Reviewing a nanobody against a RelE/ParE family toxin from Brevundimonas

The target is a RelE/ParE family toxin from a Brevundimonas species, part of a type II toxin-antitoxin system; toxins of this kind are normally held in check by a partner antitoxin. The sequence shown may be one domain of the protein.

Target sequence: MNRAVVYTLAAERDLLAIYRFIARDKPDAALAYVTDIREKLESLAEFPMMGRAVGKARLWPVQPNALAKYRVLQREVEIIRIVYAGQGL

The binder is a nanobody, a single antibody domain that reaches its target mainly through three loops, CDR1, CDR2 and CDR3. Its residues are numbered sequentially along the chain shown, not by an antibody scheme.

Starting nanobody sequence: QVQLVESGGGLVQAGGSLRLSCAASGYTFSDYSMGWFRQAPGKEREGVAAMNPKGTIILYADSVKGRFTISRDKGKNTVYLQMDSLKPEDTATYYCAAFDSSGYYDSDPHWGQGTQVTVSS

Co-folded model of the target and the binder:
Amino acid sequence: MNRAVVYTLAAERDLLAIYRFIARDKPDAALAYVTDIREKLESLAEFPMMGRAVGKARLWPVQPNALAKYRVLQREVEIIRIVYAGQGL
Amino acid sequence: QVQLVESGGGLVQAGGSLRLSCAASGYTFSDYSMGWFRQAPGKEREGVAAMNPKGTIILYADSVKGRFTISRDKGKNTVYLQMDSLKPEDTATYYCAAFDSSGYYDSDPHWGQGTQVTVSS
Repeated sequence: MNRAVVYTLAAERDLLAIYRFIARDKPDAALAYVTDIREKLESLAEFPMMGRAVGKARLWPVQPNALAKYRVLQREVEIIRIVYAGQGL
Repeated sequence: QVQLVESGGGLVQAGGSLRLSCAASGYTFSDYSMGWFRQAPGKEREGVAAMNPKGTIILYADSVKGRFTISRDKGKNTVYLQMDSLKPEDTATYYCAAFDSSGYYDSDPHWGQGTQVTVSS
């Protein structure tokens, strides 16, 4: 029983953009990729200190080419951004 | 009151294996999530592997997934990190950590003293 995972509007838009980018050629792979990110972030919420601290936020790799930026709040882990490596950090 | 002591570090060639141990004392062991972190000189400490008190939820950093395995022995109050297929990039001081699961995060985890792992090419 731990923190809820909540996504900012920007993070939800990041996920959609990643999905659309991959889905142009590989729609099943795009769905699997985004689903895996969400599942990893649910697991991360059990261990929110695992991410590398950068200021008041934390960074956690969620795919070999994707990095989640999040912050830990009292009752939630707030996903601020999801950065795809093809677009840089 | 949790005290953590790591052991099992050493020098190993690339491709080799090591098993780290973390003996915990202070009888709230079953109340804590446990994790392994590592820190190379001049770098930030990074999370490697973690597991919840029941061992039913496990998280690995992608850089070690498939090569490292976290496990625990409740009878010995010990958490382990089996490290296989080691790479020079795995060279670091490895720390065991205990996370308070109280839901408030202005406290740092309890840390061990660390054990050095050096992987030569």

The site on the target combines a helix and the loop after it, neighboring strands, and a few loop residues. Much of it is greasy: Leu44, Phe47, Met49, Met50, Trp60 and Val72. Around these sit charged residues, namely Lys40, Glu46, Arg52, Arg58 and Arg3. In the starting model, CDR2 of the binder covers the helix side, with Ala50, Asn52, Ile57 and Leu59 all touching target Phe47. CDR3 reaches Met49 through Phe99 and the Arg3 and Gln74 region through Gly103 and Tyr104. Framework residues contribute too: Phe37 rests on Met49 and Met50, Gly47 pairs backbone to backbone with Met50, Glu44 lies against Arg52, and Asp62 forms a salt bridge with Lys40. No measured affinities support what follows; the structures and the outcomes alike are computed predictions.

The first mutant carries Ile57Asn/Leu59Phe, two replacements in CDR2. The model suggests that the pair leaves affinity for the target about where it was, so the parent sequence stays unchanged. Ile57 lies against target Glu46 and Phe47; Asn57 keeps both contacts and adds a hydrogen bond to Glu46. Phe59 keeps all of Leu59's neighbors, Leu44, Phe47, Met50 and Trp60, and also touches Ser43. Elsewhere, the binder loses Ser33's contact with Phe47 and Gly47's backbone pairing with Met50. Those losses may offset the gains, though the two replacements cannot be judged separately.

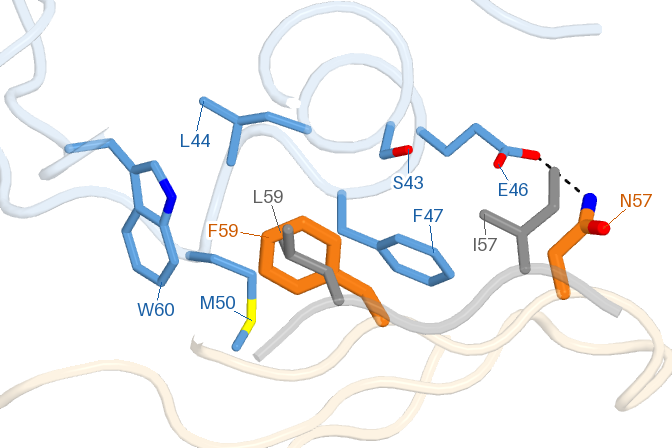
Ile57Asn/Leu59Phe in CDR2, with the old side chains in gray, the new ones in orange and target residues Ser43, Leu44, Glu46, Phe47, Met50 and Trp60 in blue. Only one of the repeated predictions is pictured each time, with dashes for its possible hydrogen bonds; a bond that most other predictions lack is treated as absent in the text.

Consider Leu59Glu. Relative to the parent sequence, the predicted affinity of this mutant for the target is greatly lowered, and the replacement is dropped. Leu59 sits in CDR2 among Leu44, Phe47, Met50 and Trp60 of the target, a largely greasy setting. With glutamate there, the model no longer settles on a trustworthy binding arrangement, so there are no new contacts to read. A likely reason is that a negative charge is poorly suited to such surroundings.

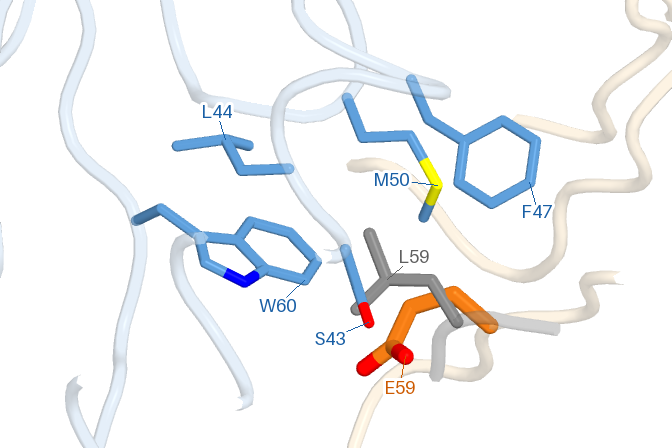
Leu59Glu in CDR2, shown with target residues Ser43, Leu44, Phe47, Met50 and Trp60.

Relative to the parent sequence, Ala50Leu seems, in the model, to strongly disfavor complex formation with the target, and Ala50 is kept. This small CDR2 residue lies against Phe47 and Met50 of the target. Leucine is also greasy, so polarity is not the obvious problem; its greater bulk may be. The inference is tentative, because the predicted complex loses its definition and shows no reliable contacts for Leu50.

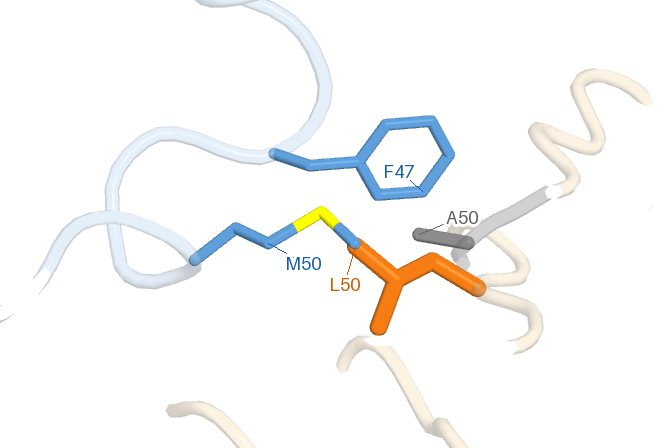
Ala50Leu in CDR2, shown with target residues Phe47 and Met50.

The next mutant combines Asn52Asp in CDR2 with Tyr105Phe in CDR3. The model suggests that the pair leaves affinity for the target far lower than before, and neither replacement is carried forward. Asn52 rests on target Phe47, while Tyr105 makes only marginal contact with Arg3 and Met49. No dependable arrangement is predicted for the mutant. Asp52 would bring a negative charge to a part of the site that includes Glu46, which may contribute, but the model does not show which replacement does the harm.

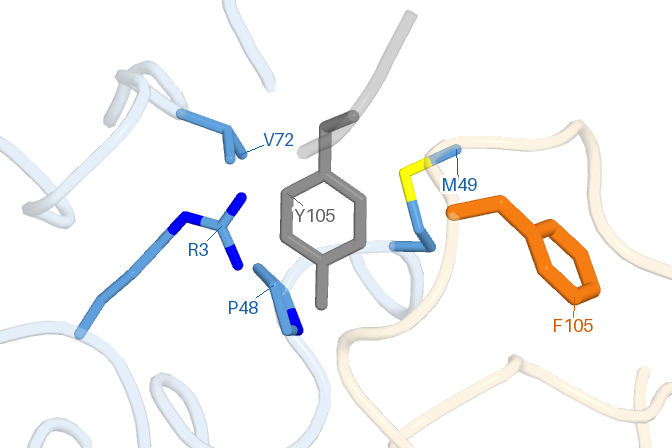
Tyr105Phe in CDR3, laid onto the earlier design's pose, with target residues Arg3, Pro48, Met49 and Val72.

Consider Ala50Asp, again at the CDR2 position facing target Phe47 and Met50. Relative to the parent sequence, the predicted affinity is greatly lowered, and alanine remains. Aspartate is both larger than alanine and negatively charged, and its neighbors here are two greasy side chains, so a poor match is a reasonable inference. The model offers no confident placement from which to check it.

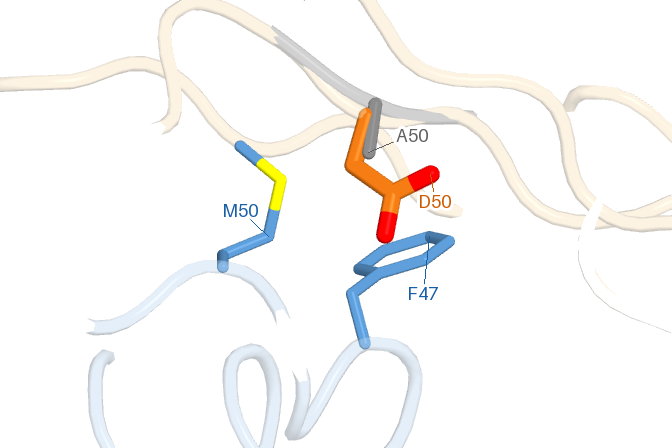
Ala50Asp in CDR2, laid onto the earlier design's pose, with target residues Phe47 and Met50.

Relative to the parent sequence, Asn52Arg seems to leave predicted complex formation with the target essentially unaffected, and the parent is retained. In CDR2, Arg52 keeps Asn52's contact with target Phe47 and gains a salt bridge with Glu46, a natural pairing of opposite charges. Ser33 of CDR1, however, loses its own contact with Phe47. One gain and one loss may roughly cancel, so the new salt bridge brings no clear predicted benefit.

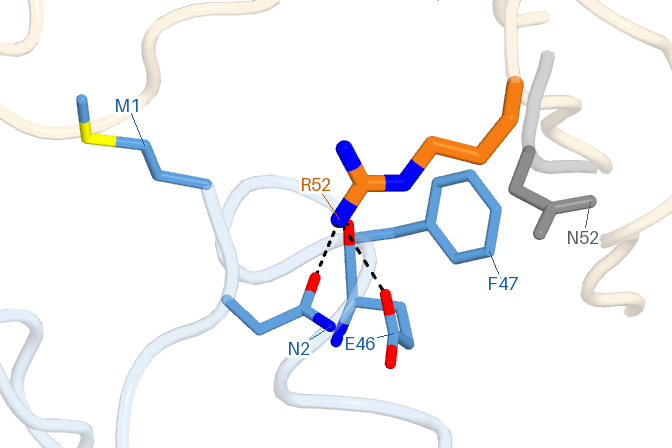
Asn52Arg in CDR2, shown with target residues Met1, Asn2, Glu46 and Phe47.

The next mutant joins two CDR3 replacements, Phe99Trp/Pro109Ala. The model suggests that the pair leaves affinity for the target higher than before, and both become part of the parent sequence. Phe99 touches target Met49; Trp99 touches Met49 and Phe47, consistent with its larger aromatic surface. Pro109 has no steady contact, and Ala109 only grazes Met49. Elsewhere in CDR3, Tyr104 now rests on Arg3 and Asp106 forms a salt bridge with Arg58. The wider contact may explain the gain, but the pair has to share the credit.

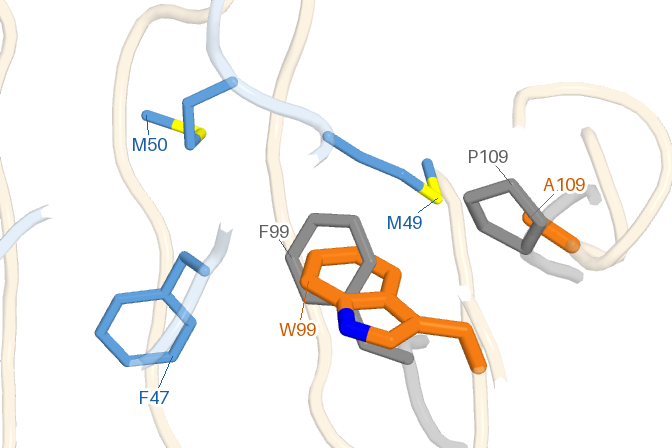
Phe99Trp/Pro109Ala in CDR3, shown with target residues Phe47, Met49 and Met50.

Consider Ala50Val, tried on this updated parent. Relative to it, the predicted affinity of the mutant for the target is greatly lowered, and Ala50 stays. Valine is greasy and only modestly larger than alanine, yet the model again loses a confident arrangement against Phe47 and Met50. Limited room beside these target residues is a plausible reason, though no contacts are available to confirm it.

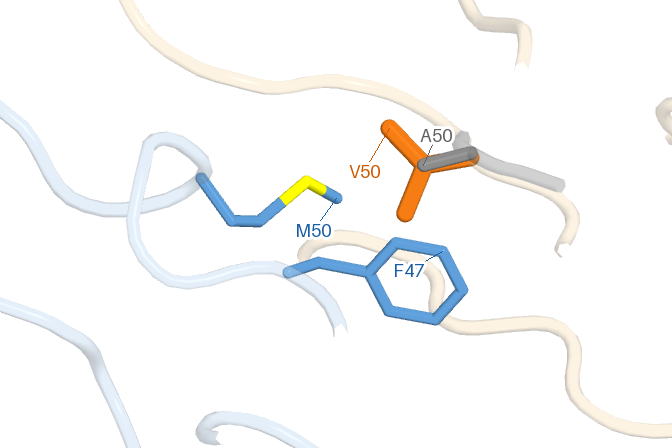
Ala50Val in CDR2, shown with target residues Phe47 and Met50.

Relative to the parent sequence, Ser101Thr seems to leave predicted complex formation with the target more or less unaffected, and it is not carried forward. Ser101, in CDR3, lies against target Met1. Threonine keeps the hydroxyl and adds a methyl group, but its contact with Met1 becomes slight, as does a new one with Arg3. Such a small rearrangement at the edge of the interface fits an unchanged prediction.

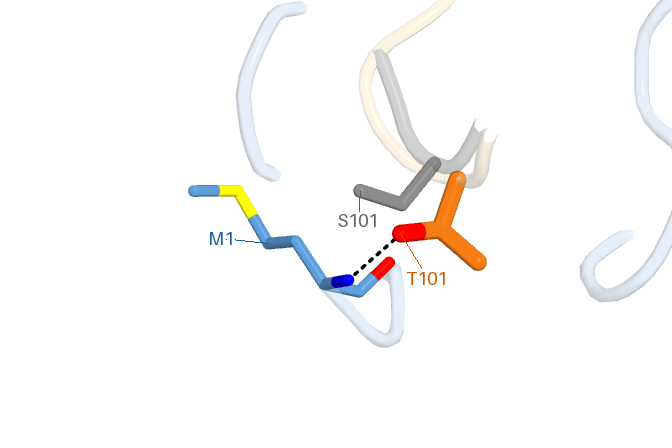
Ser101Thr in CDR3, shown with target residue Met1.

With Leu59Pro in CDR2, the model suggests an affinity for the target far lower than before, and leucine is retained. Leu59 touches Leu44, Phe47, Met50 and Trp60 of the target. Proline is greasy too, but it is smaller and restricts the backbone, either of which may be unsuitable here. The predicted complex is too uncertain to say which matters.

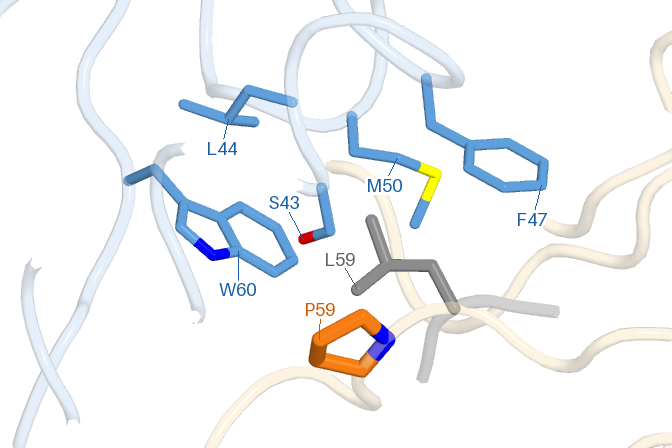
Leu59Pro in CDR2, shown with target residues Ser43, Leu44, Phe47, Met50 and Trp60.

Consider Ile57Ser in CDR2. Relative to the parent sequence, the predicted affinity of this mutant for the target is raised, and Ser57 joins the parent. Ile57 is a greasy residue lying against Glu46 and Phe47. Ser57 keeps the contact with Phe47 and makes a hydrogen bond to Glu46. A small polar side chain may suit this charged neighbor better, but Asn57 also formed such a bond, alongside Leu59Phe, without a predicted gain. The hydrogen bond alone therefore may not be the whole explanation.

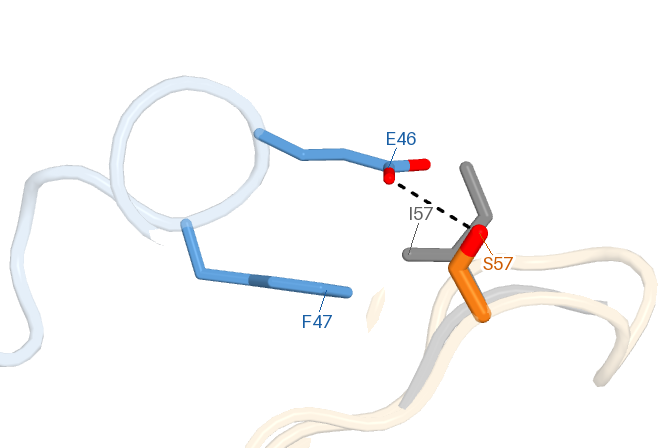
Ile57Ser in CDR2, shown with target residues Glu46 and Phe47.

Relative to the parent sequence, Leu59Thr seems, in the model, to strongly disfavor complex formation with the target, and it is set aside. Here the contacts can be read: Thr59 still touches Phe47 and Met50 but loses Leu44 and Trp60. Threonine is shorter and more polar than leucine, so it probably fills this greasy setting less well.

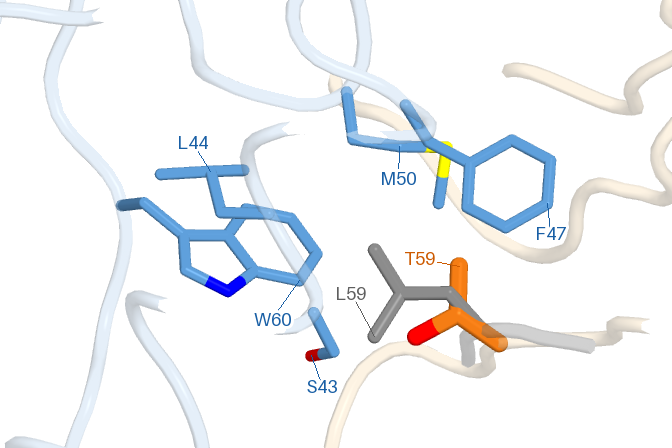
Leu59Thr in CDR2, shown with target residues Ser43, Leu44, Phe47, Met50 and Trp60.

The next mutant pairs Ala50Met in CDR2 with Ala109Leu in CDR3. The model suggests that the two together leave affinity for the target lower than before, and the parent keeps both alanines. Met50 of the binder touches target Phe47, Met49 and Met50, one residue more than Ala50 does, and Leu109 keeps the contact with Met49. Gly103 also gains a backbone hydrogen bond to Arg3. Yet Phe37 loses Met50, Leu59 loses Leu44 and Tyr104 loses Arg3. The added bulk may disturb these neighbors, although the model does not show which replacement is responsible.

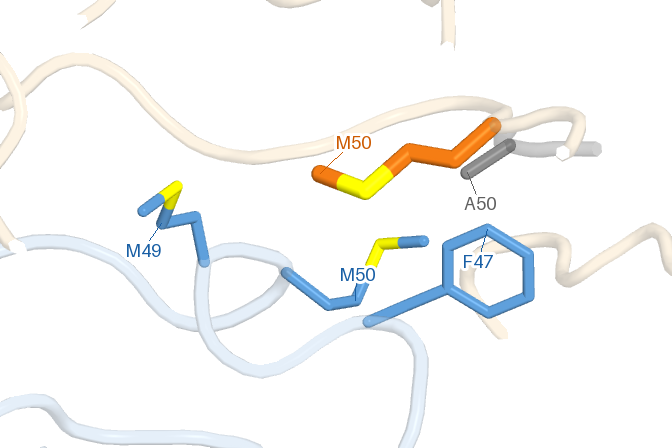
Ala50Met in CDR2, shown with target residues Phe47, Met49 and Met50.

Consider Tyr104Thr/Asp106Lys, both in CDR3. Relative to the parent sequence, the predicted affinity of this mutant for the target is lowered, and neither replacement is kept. Tyr104 covers Arg3, Val72, Leu73 and Gln74, whereas Thr104 makes only a faint contact with Arg3. Asp106 has a salt bridge with Arg58; Lys106 has no steady contact, and its positive charge cannot replace that pairing. Both losses plausibly matter, but their shares cannot be separated.

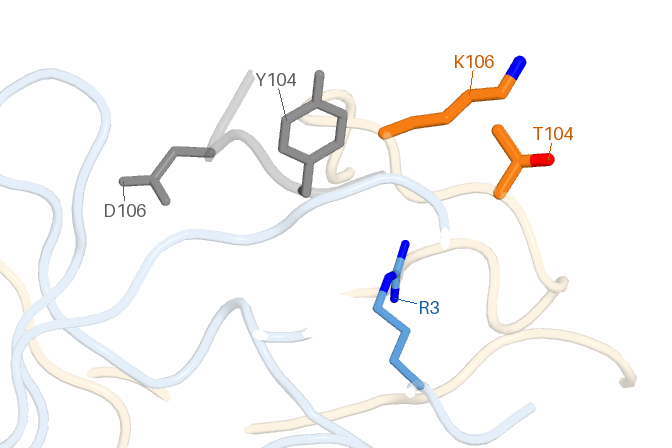
Tyr104Thr/Asp106Lys in CDR3, with the old binder laid onto the new pose and target residue Arg3 drawn.

Relative to the parent sequence, Leu59Trp seems, in the model, to strongly disfavor complex formation with the target, and Leu59 remains. Trp59 keeps Phe47, Met50 and Trp60 but loses Leu44. Elsewhere, Trp99 gains Met50, and Ser101 and Gly103 gain backbone hydrogen bonds to Arg3, while Gly47 loses its backbone pairing with Met50 and Tyr104 loses Arg3. Tryptophan may simply be too large here, but this mixed set of contacts does not fully account for so large a predicted drop.

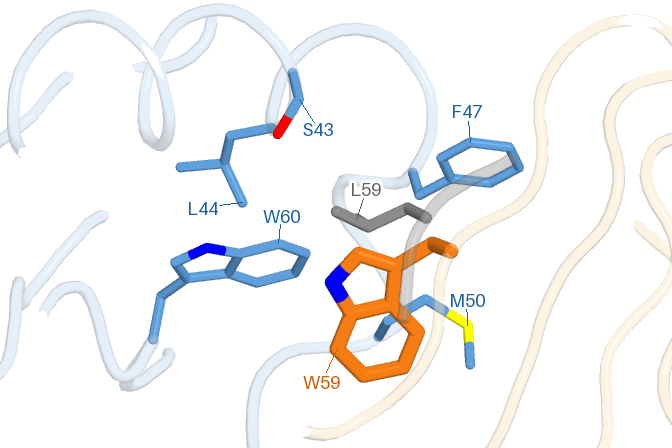
Leu59Trp in CDR2, shown with target residues Ser43, Leu44, Phe47, Met50 and Trp60.

With Tyr104Leu in CDR3, the model suggests an affinity for the target higher than before, and Leu104 enters the parent sequence. Leu104 keeps Tyr104's contacts with Val72, Leu73 and Gln74 and gives up the one with Arg3. Meanwhile, the backbones of Ser101 and Gly103 each gain a hydrogen bond to Arg3. A compact greasy side chain appears to suit Val72 and Leu73, and the added backbone bonds may also help.

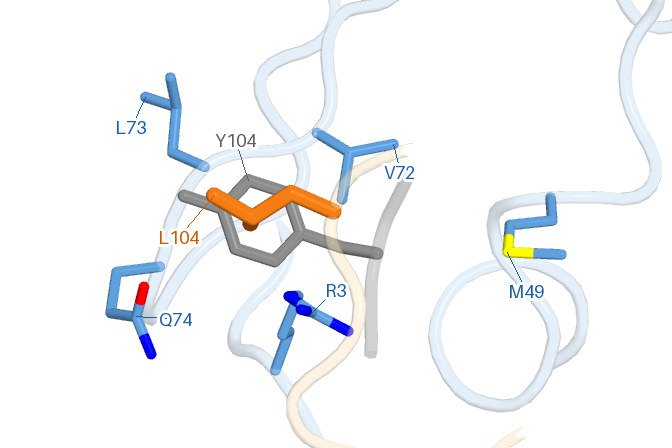
Tyr104Leu in CDR3, shown with target residues Arg3, Met49, Val72, Leu73 and Gln74.

The best design overall is therefore the starting nanobody with Ile57Ser, Phe99Trp, Tyr104Leu and Pro109Ala. Its predicted affinity is far higher than that of the starting sequence, and its modelled interface is confident.

Final nanobody sequence: QVQLVESGGGLVQAGGSLRLSCAASGYTFSDYSMGWFRQAPGKEREGVAAMNPKGTSILYADSVKGRFTISRDKGKNTVYLQMDSLKPEDTATYYCAAWDSSGLYDSDAHWGQGTQVTVSS

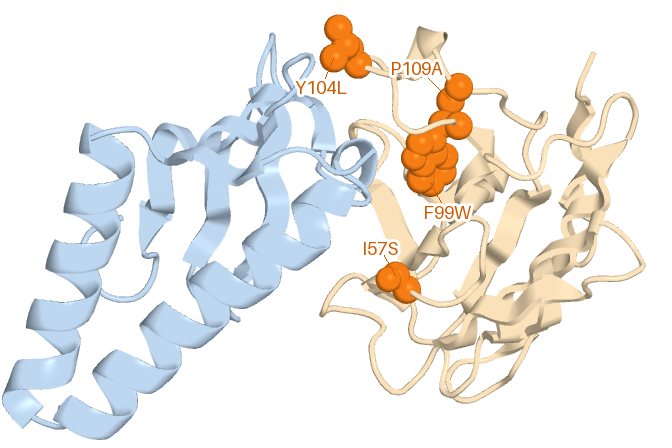
The whole final complex, with the target in pale blue, the binder in pale orange and the side chains that differ from the start as orange spheres.

What this target wants, as far as the predictions go, is a close greasy fit framed by well-placed polar contacts. At position 59, they favor leucine against Leu44, Phe47, Met50 and Trp60. Glutamate, proline, threonine and tryptophan are all predicted to be much worse; phenylalanine looks tolerable, though it was seen only together with Ile57Asn. At position 50, they favor alanine beside Phe47 and Met50. Leucine, valine and aspartate are each strongly disfavored, and methionine is part of a weaker pair, so extra size or charge is best avoided there.

Near Glu46, the predictions favor serine at 57, while asparagine with Leu59Phe is merely neutral. At 52, asparagine serves well, touching Phe47 and, in the final model, hydrogen bonding to Glu46. Arginine is an even exchange, and aspartate is a risk, though it was tested only alongside Tyr105Phe.

In CDR3, the predictions favor tryptophan at 99 with alanine at 109, both near Met49, as a pair whose shares remain unknown. Position 104 favors leucine over tyrosine against Val72, Leu73 and Gln74; threonine there came with the loss of Asp106, so that warning is shared. Keeping Asp106 opposite Arg58 is sensible, as is leaving the backbones of Ser101 and Gly103 free to reach Arg3. Phe37, Glu44, Gly47 and Asp62 also hold contacts in the final model, with Met49 and Met50, Arg52, Met50 and Lys40 respectively. None of these four was varied, so their importance is inferred from the contacts alone.